Designing a minibinder against translation initiation factor IF-3

The target is IF-3, a bacterial protein that helps the ribosome begin translation. Its sequence is: MQRRPKAYKSRSIPEPTVRTNEEIRVKEVRLVGPDGAMIGIVPIAVALEKADEHDLDLVEISPNANPPVCKVLDYGKYLYEIQRREKLNRKKQHNVEVREIRFKPVTATHDLQTKLKKAQEFLDNGDKVKFTILFHGRQLVYKDNGGKLLTEVFEMLGGEEKVKIDKSIGMEGYNRMTMIVQNNK

The binder is a 70-residue minibinder with three helices, starting as: DEAIFRALLAEMQEIRREMRRLRRSGRYTKKVRRALFRAYMAAYKALYARGGANEETADLRSEAIELAAQ

The two are predicted to dock like this:
């Protein structure tokens, strides 16, 4: 049975964001009708009845208000519009994450290919990838090998034809060598 | 814990199948669509609260939202 990476799982999974109908456990709400008209502060039972009359849902659109603001609307269409706006915002705002992949100064070929597969998945998702070589103690004598490793990683990802260097190979602090790349184009 | 996750996941999948079946048969009315979608989201919320949300359930959620908007 394959297990999904913890970090990937937690970041791709949308939270429930709103309470609806019987989930709304307050005595009173500020009710907005289906046409957008402010009806006023009513008992929760009245708000639920209003939603039922229109064959719609009661959705808590402002839970932090006092009393909470609820609107009579189609819950499915409400979530669809949120989902659509989030997709458009990701495209326009370039909400690019920087994903870190760490190497030892001497990395076996199998481990390298495994990490490069993960790097390619992040790049395909539109994220930047930061490659970090961690040197511990006397491993700093292998600094030149670290540079060669990161150059090899760049070429194995497809070189300049497929990836763009966002931050060139260099030391970050006293014990880390880093390179940041993103998809070209 | 795993058995409960599988039961909730199966419920989400069954509801999605029913939504599709009714849509194909022309019986996917607004009232039926809303009732099924409410049940679907309740199952998703229960699964999320138990820490069982993953890529599959996120994909199912996204599909159901699109079906509910149609």

The target site includes an acidic patch (Asp55, Asp57, Asp74), a helical face (Tyr75, Gly76, Leu79, Tyr80) and a long loop spanning Tyr8 to Glu23. All structures and outcomes here are computed predictions, not measurements. Each variant adds binder mutations to the working design, the best one so far.

1. What happens with F37N/A68S? Result: The modelled interface deteriorates sharply, and no reliable pose emerges. Binder Phe37 normally rests against target Tyr75, Gly76 and Leu79, while binder Ala68 only grazes target Gly76. Losing the aromatic ring is the likelier cause, although the mutations are not tested separately.

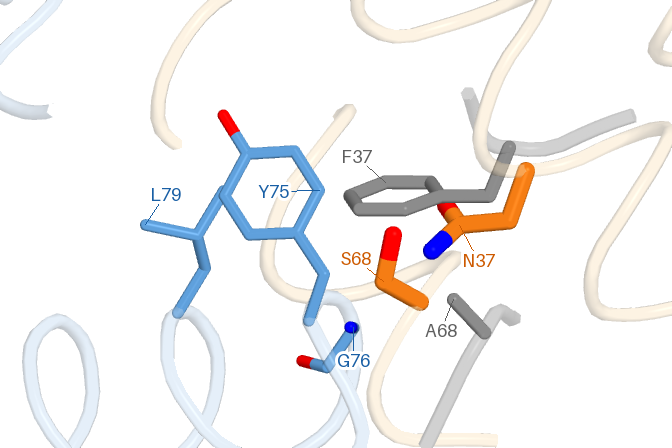
F37N/A68S overlaid on the earlier pose, with old side chains gray, new ones orange, and target Tyr75, Gly76 and Leu79 blue. Here and below, any dashes link polar atoms that lie close in one sampled model; a bond that most other predictions lack is treated as absent in the text.

2. How does K31N/K45L/Y48R fare? Result: The modelled interface deteriorates greatly, leaving the binder's placement uncertain. In the working design, binder Lys45 forms a salt bridge with target Glu23 and a hydrogen bond to the target's Val18 backbone. Leucine can do neither. Replacing binder Tyr48, which lies against target Ile13, Glu15 and Pro16, may also matter; binder Lys31 has little contact to lose.

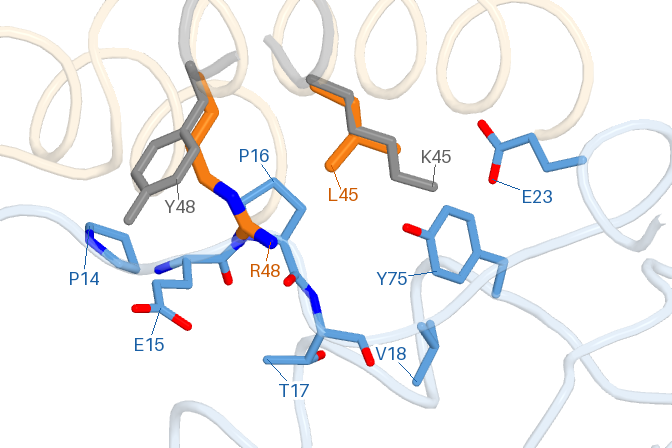
K45L/Y48R overlaid on the earlier pose, near target Glu15, Pro16, Val18 and Glu23.

3. What does K45F/A53L/I65G do? Result: Again the modelled interface deteriorates severely, with no dependable pose. Phenylalanine cannot supply binder Lys45's polar bonds, and glycine removes the binder Ile65 side chain that meets target Leu79, Tyr80 and Gln83. Either loss could contribute, as could enlarging binder Ala53 beside target Ile13.

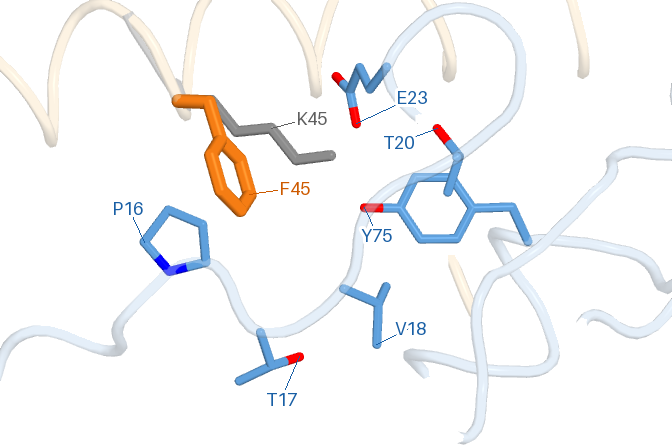
K45F overlaid on the earlier pose, near target Pro16, Val18 and Glu23.

4. What follows from K30R/A58Q? Result: The modelled interface is essentially unchanged, and the starting design stays. The pose shifts, and binder Arg30 pairs with target Asp55 and bonds to the target's His54 backbone, whereas lysine made only glancing contacts. Binder Gln58 meets target Pro14, as alanine did. The added bonds bring no evident net gain.

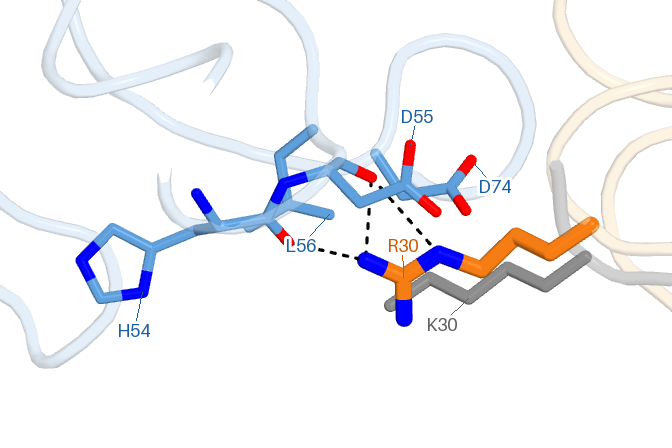
K30R beside target His54, Asp55, Leu56 and Asp74.

5. How does A42L/A58D compare? Result: The modelled interface improves, and this becomes the working design. Binder Leu42 reaches target Glu23, where alanine had no steady partner. In a shifted pose, binder Asp58 trades alanine's contact with target Pro14 for hydrogen bonds to target Tyr8 and Ser10. A carboxylate plausibly suits this polar loop, though either mutation may contribute.

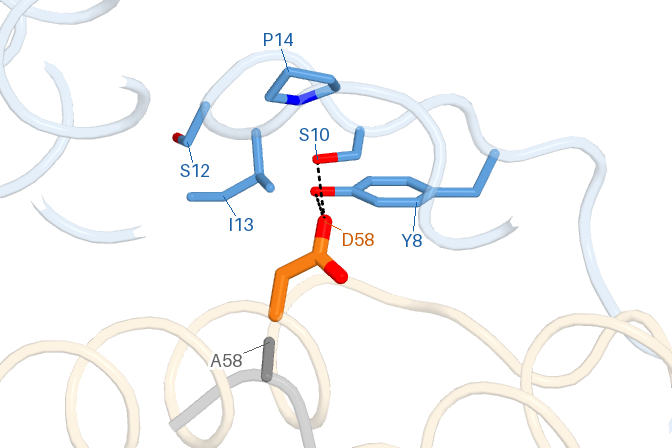
A58D beside target Tyr8, Ser10, Ser12 and Pro14.

6. What happens with R34G/E55I? Result: The modelled interface deteriorates. Binder Arg34 forms salt bridges with target Asp55 and Asp57 and hydrogen bonds to the backbone of target Asp55 and Leu56; glycine loses them all. Binder Ile55 keeps glutamate's contact with target Tyr8, so the missing arginine seems the likelier cause.

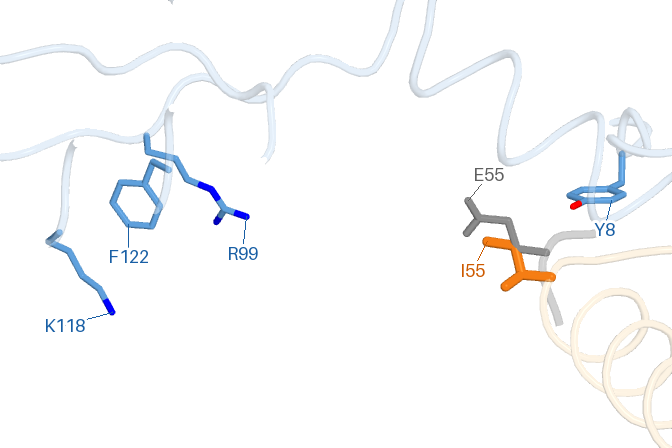
E55I with target Tyr8, Arg99, Lys118 and Phe122.

7. What does R34Y/S62Y/A69S do? Result: The modelled interface deteriorates heavily, and the binder cannot be placed reliably. Tyrosine lacks binder Arg34's charge. The variant also alters binder Ser62, which bonds to target Gln83, and binder Ala69, which sits against target Tyr80, so the cause may be shared.

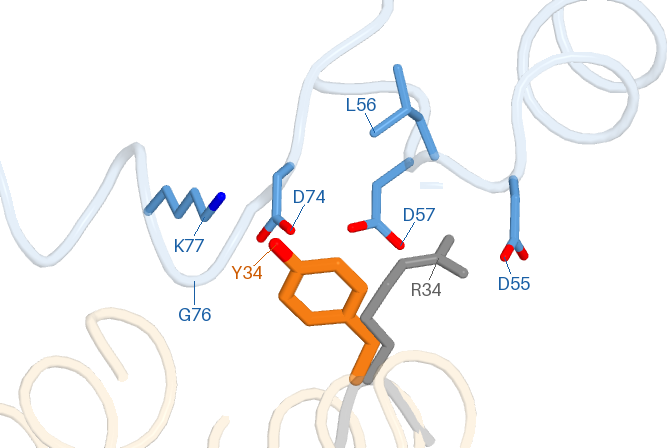
R34Y overlaid on the earlier pose, near target Asp55, Leu56, Asp57 and Asp74.

8. How does K30R/R61L fare? Result: The modelled interface improves greatly, and both mutations are carried forward. Binder Arg30 replaces lysine's faint contacts with a salt bridge to target Asp74, a bond to the target's Asp55 backbone and packing against target Leu56. Binder Leu61 gives up arginine's hydrogen bond to target Ser10 but stays against target Ile13, a hydrophobic match. Since K30R brought no net gain in variant 4, the benefit may depend on the leucine or on the altered pose.

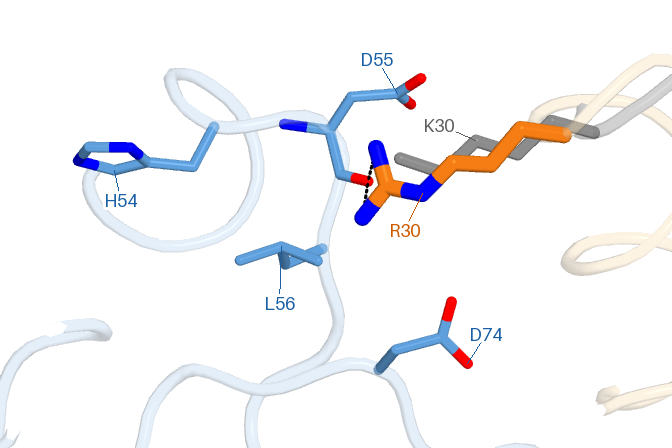
K30R with target His54, Asp55, Leu56 and Asp74.

9. What follows from R34M/N54D/A68S? Result: The modelled interface deteriorates sharply. Binder Met34 touches target Leu56 and Asp74 but loses arginine's salt bridges and hydrogen bonds. That loss appears to outweigh gains at two previously marginal positions: binder Asp54 pairs with target Arg4, and binder Ser68 bonds to the target's Gly76 backbone.

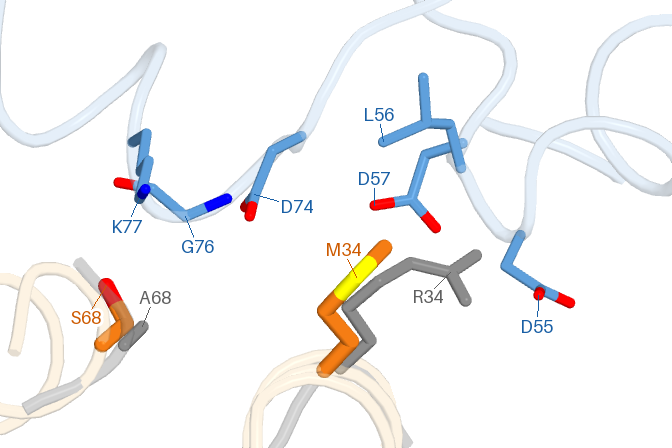
R34M/A68S beside target Leu56, Asp57, Asp74 and Gly76.

10. How does E14R/K31R/A49R compare? Result: The modelled interface improves, and all three mutations join the working design. Binder Arg31 forms a salt bridge with target Asp55, which lysine only brushed. Binder Arg49 just reaches target Thr17 and Glu23, while binder position 14 still has no steady contact. The new bridge is the most visible explanation, but added positive charge may also help.

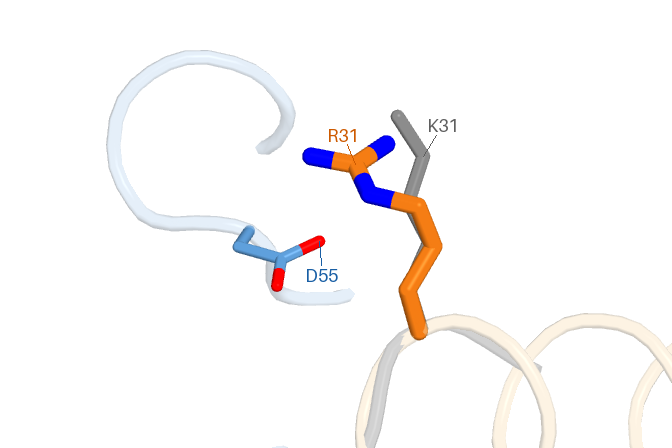
K31R beside target Asp55.

11. What happens with R34N/N54E? Result: A large deterioration of the modelled interface follows. Binder Asn34 keeps a bond to the target's Asp55 backbone but cannot form salt bridges. Binder Glu54 loses the backbone hydrogen bond that asparagine made to target Tyr8. The pose shifts and binder Asp58 loses some loop contacts, suggesting that both ends of the interface suffer.

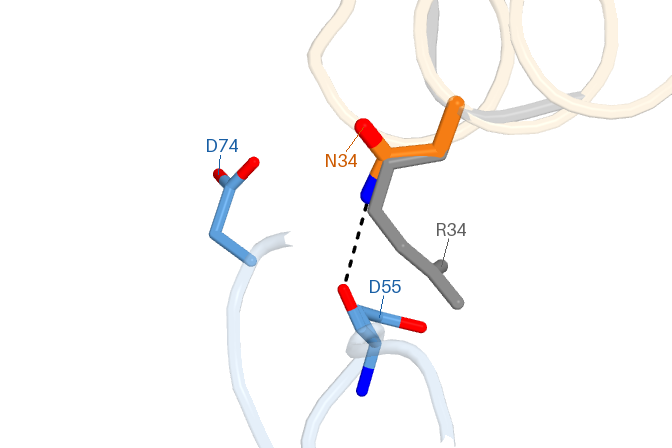
R34N near target Asp55 and Asp74, with the old binder overlaid on the new pose.

12. What does R33A/R38H/L61K do? Result: The modelled interface deteriorates severely. Binder Ala33 loses the salt bridge to target Asp74, and binder His38 offers target Asp57 a hydrogen bond in place of a salt bridge. Binder Lys61 hardly reaches target Ile13. Reduced charge pairing and looser hydrophobic packing could each be responsible.

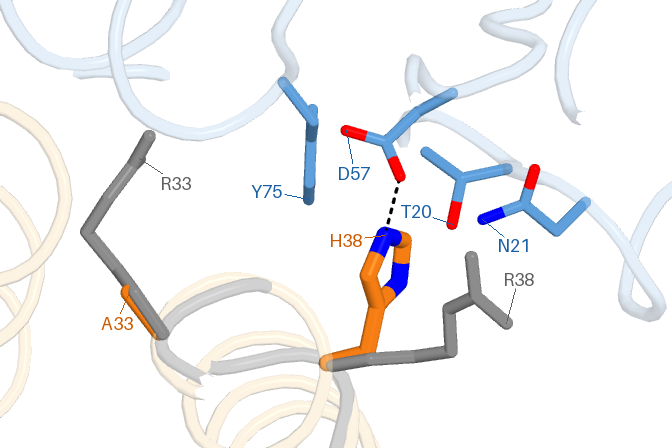
R33A/R38H near target Asn21, Asp57 and Tyr75, with the old binder overlaid on the new pose.

13. How does Y48A/D58R fare? Result: This pair makes the modelled interface deteriorate. Binder Ala48 loses tyrosine's packing against target Pro16 and Thr17 and its bond to the target's Tyr8 backbone. Binder Asp58, by now bonded to target Ser10, Arg11 and Ser12, gives way to an arginine that meets target Ile13 and Glu15 instead. Those new contacts apparently do not cover the losses.

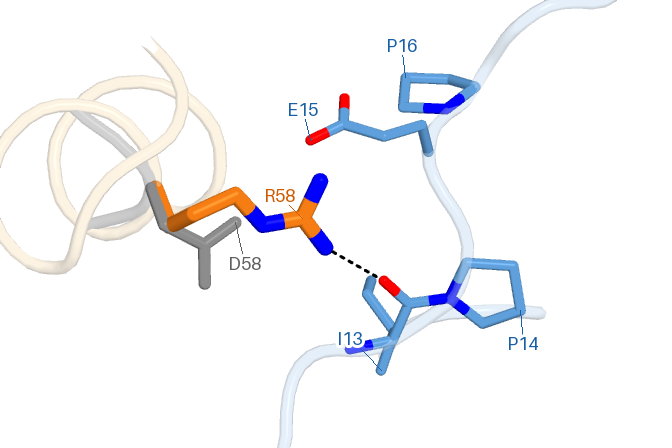
D58R near target Ile13 and Glu15, with the old binder overlaid on the new pose.

14. What follows from M41Y/L61Q? Result: The modelled interface deteriorates greatly. Binder Tyr41 retains methionine's contacts with target Tyr75 and Leu79 and adds target Pro16, while binder Gln61 still meets target Ile13. These contacts do not explain the result. However, binder Phe37 loses target Tyr75, hinting that the larger ring disturbs nearby packing, and polar glutamine may suit its hydrophobic partner poorly.

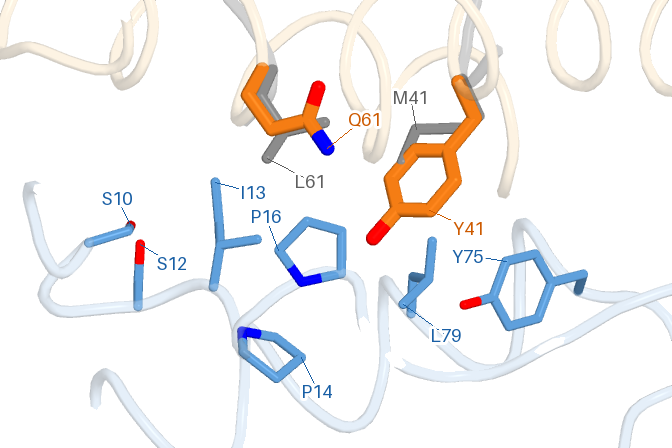
M41Y/L61Q beside target Ile13, Pro16, Tyr75 and Leu79.

15. How does R34A/M41V compare? Result: Here the modelled interface deteriorates steeply. Binder Ala34 keeps none of arginine's contacts with the acidic patch, and the shorter binder Val41 touches target Tyr75 but no longer target Leu79. Both losses probably count.

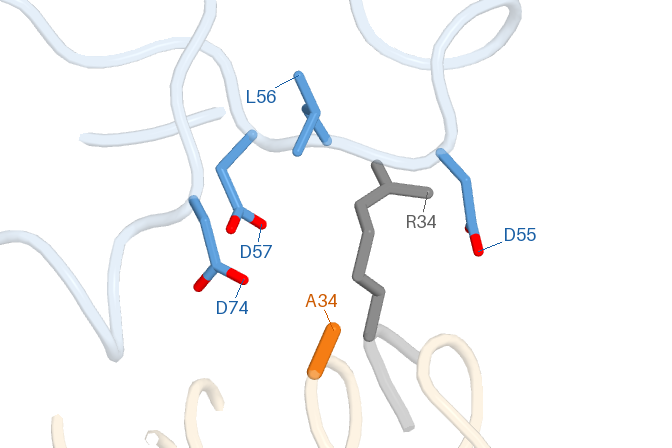
R34A beside target Asp55, Leu56, Asp57 and Asp74.

The best design overall is variant 10, carrying E14R/K30R/K31R/A42L/A49R/A58D/R61L, and its modelled interface is greatly improved over the start. Its sequence is: DEAIFRALLAEMQRIRREMRRLRRSGRYTRRVRRALFRAYMLAYKALYRRGGANEETDDLLSEAIELAAQ

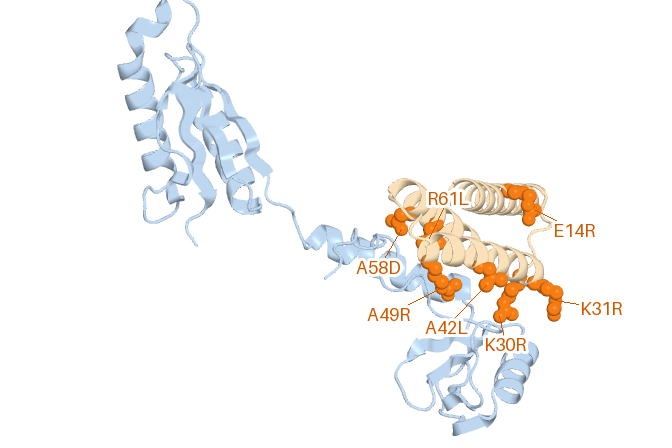
The final complex, with the target pale blue, the binder pale orange and the mutated side chains as orange spheres.

The predictions favor arginines at binder positions 30, 31, 33, 34 and 38, facing the target's acidic patch. Binder Arg34 has the most support: every variant replacing it deteriorates, although always alongside other mutations. Against the target's helical face, they favor keeping the binder's hydrophobic Phe37, Met41 and Ile65.

Along the target's loop, the favored binder offers a mixture: Lys45 to pair with target Glu23, Leu42 beside it, aromatic Tyr48 against target Pro16, Asp58 to bond with target Ser10 through Ser12, and Leu61 against target Ile13. Because mutations come in groups, these individual roles remain inferences. The predictions argue against neutralizing the arginines at the acidic patch, resizing the central hydrophobic side chains, or putting a polar residue at binder position 61.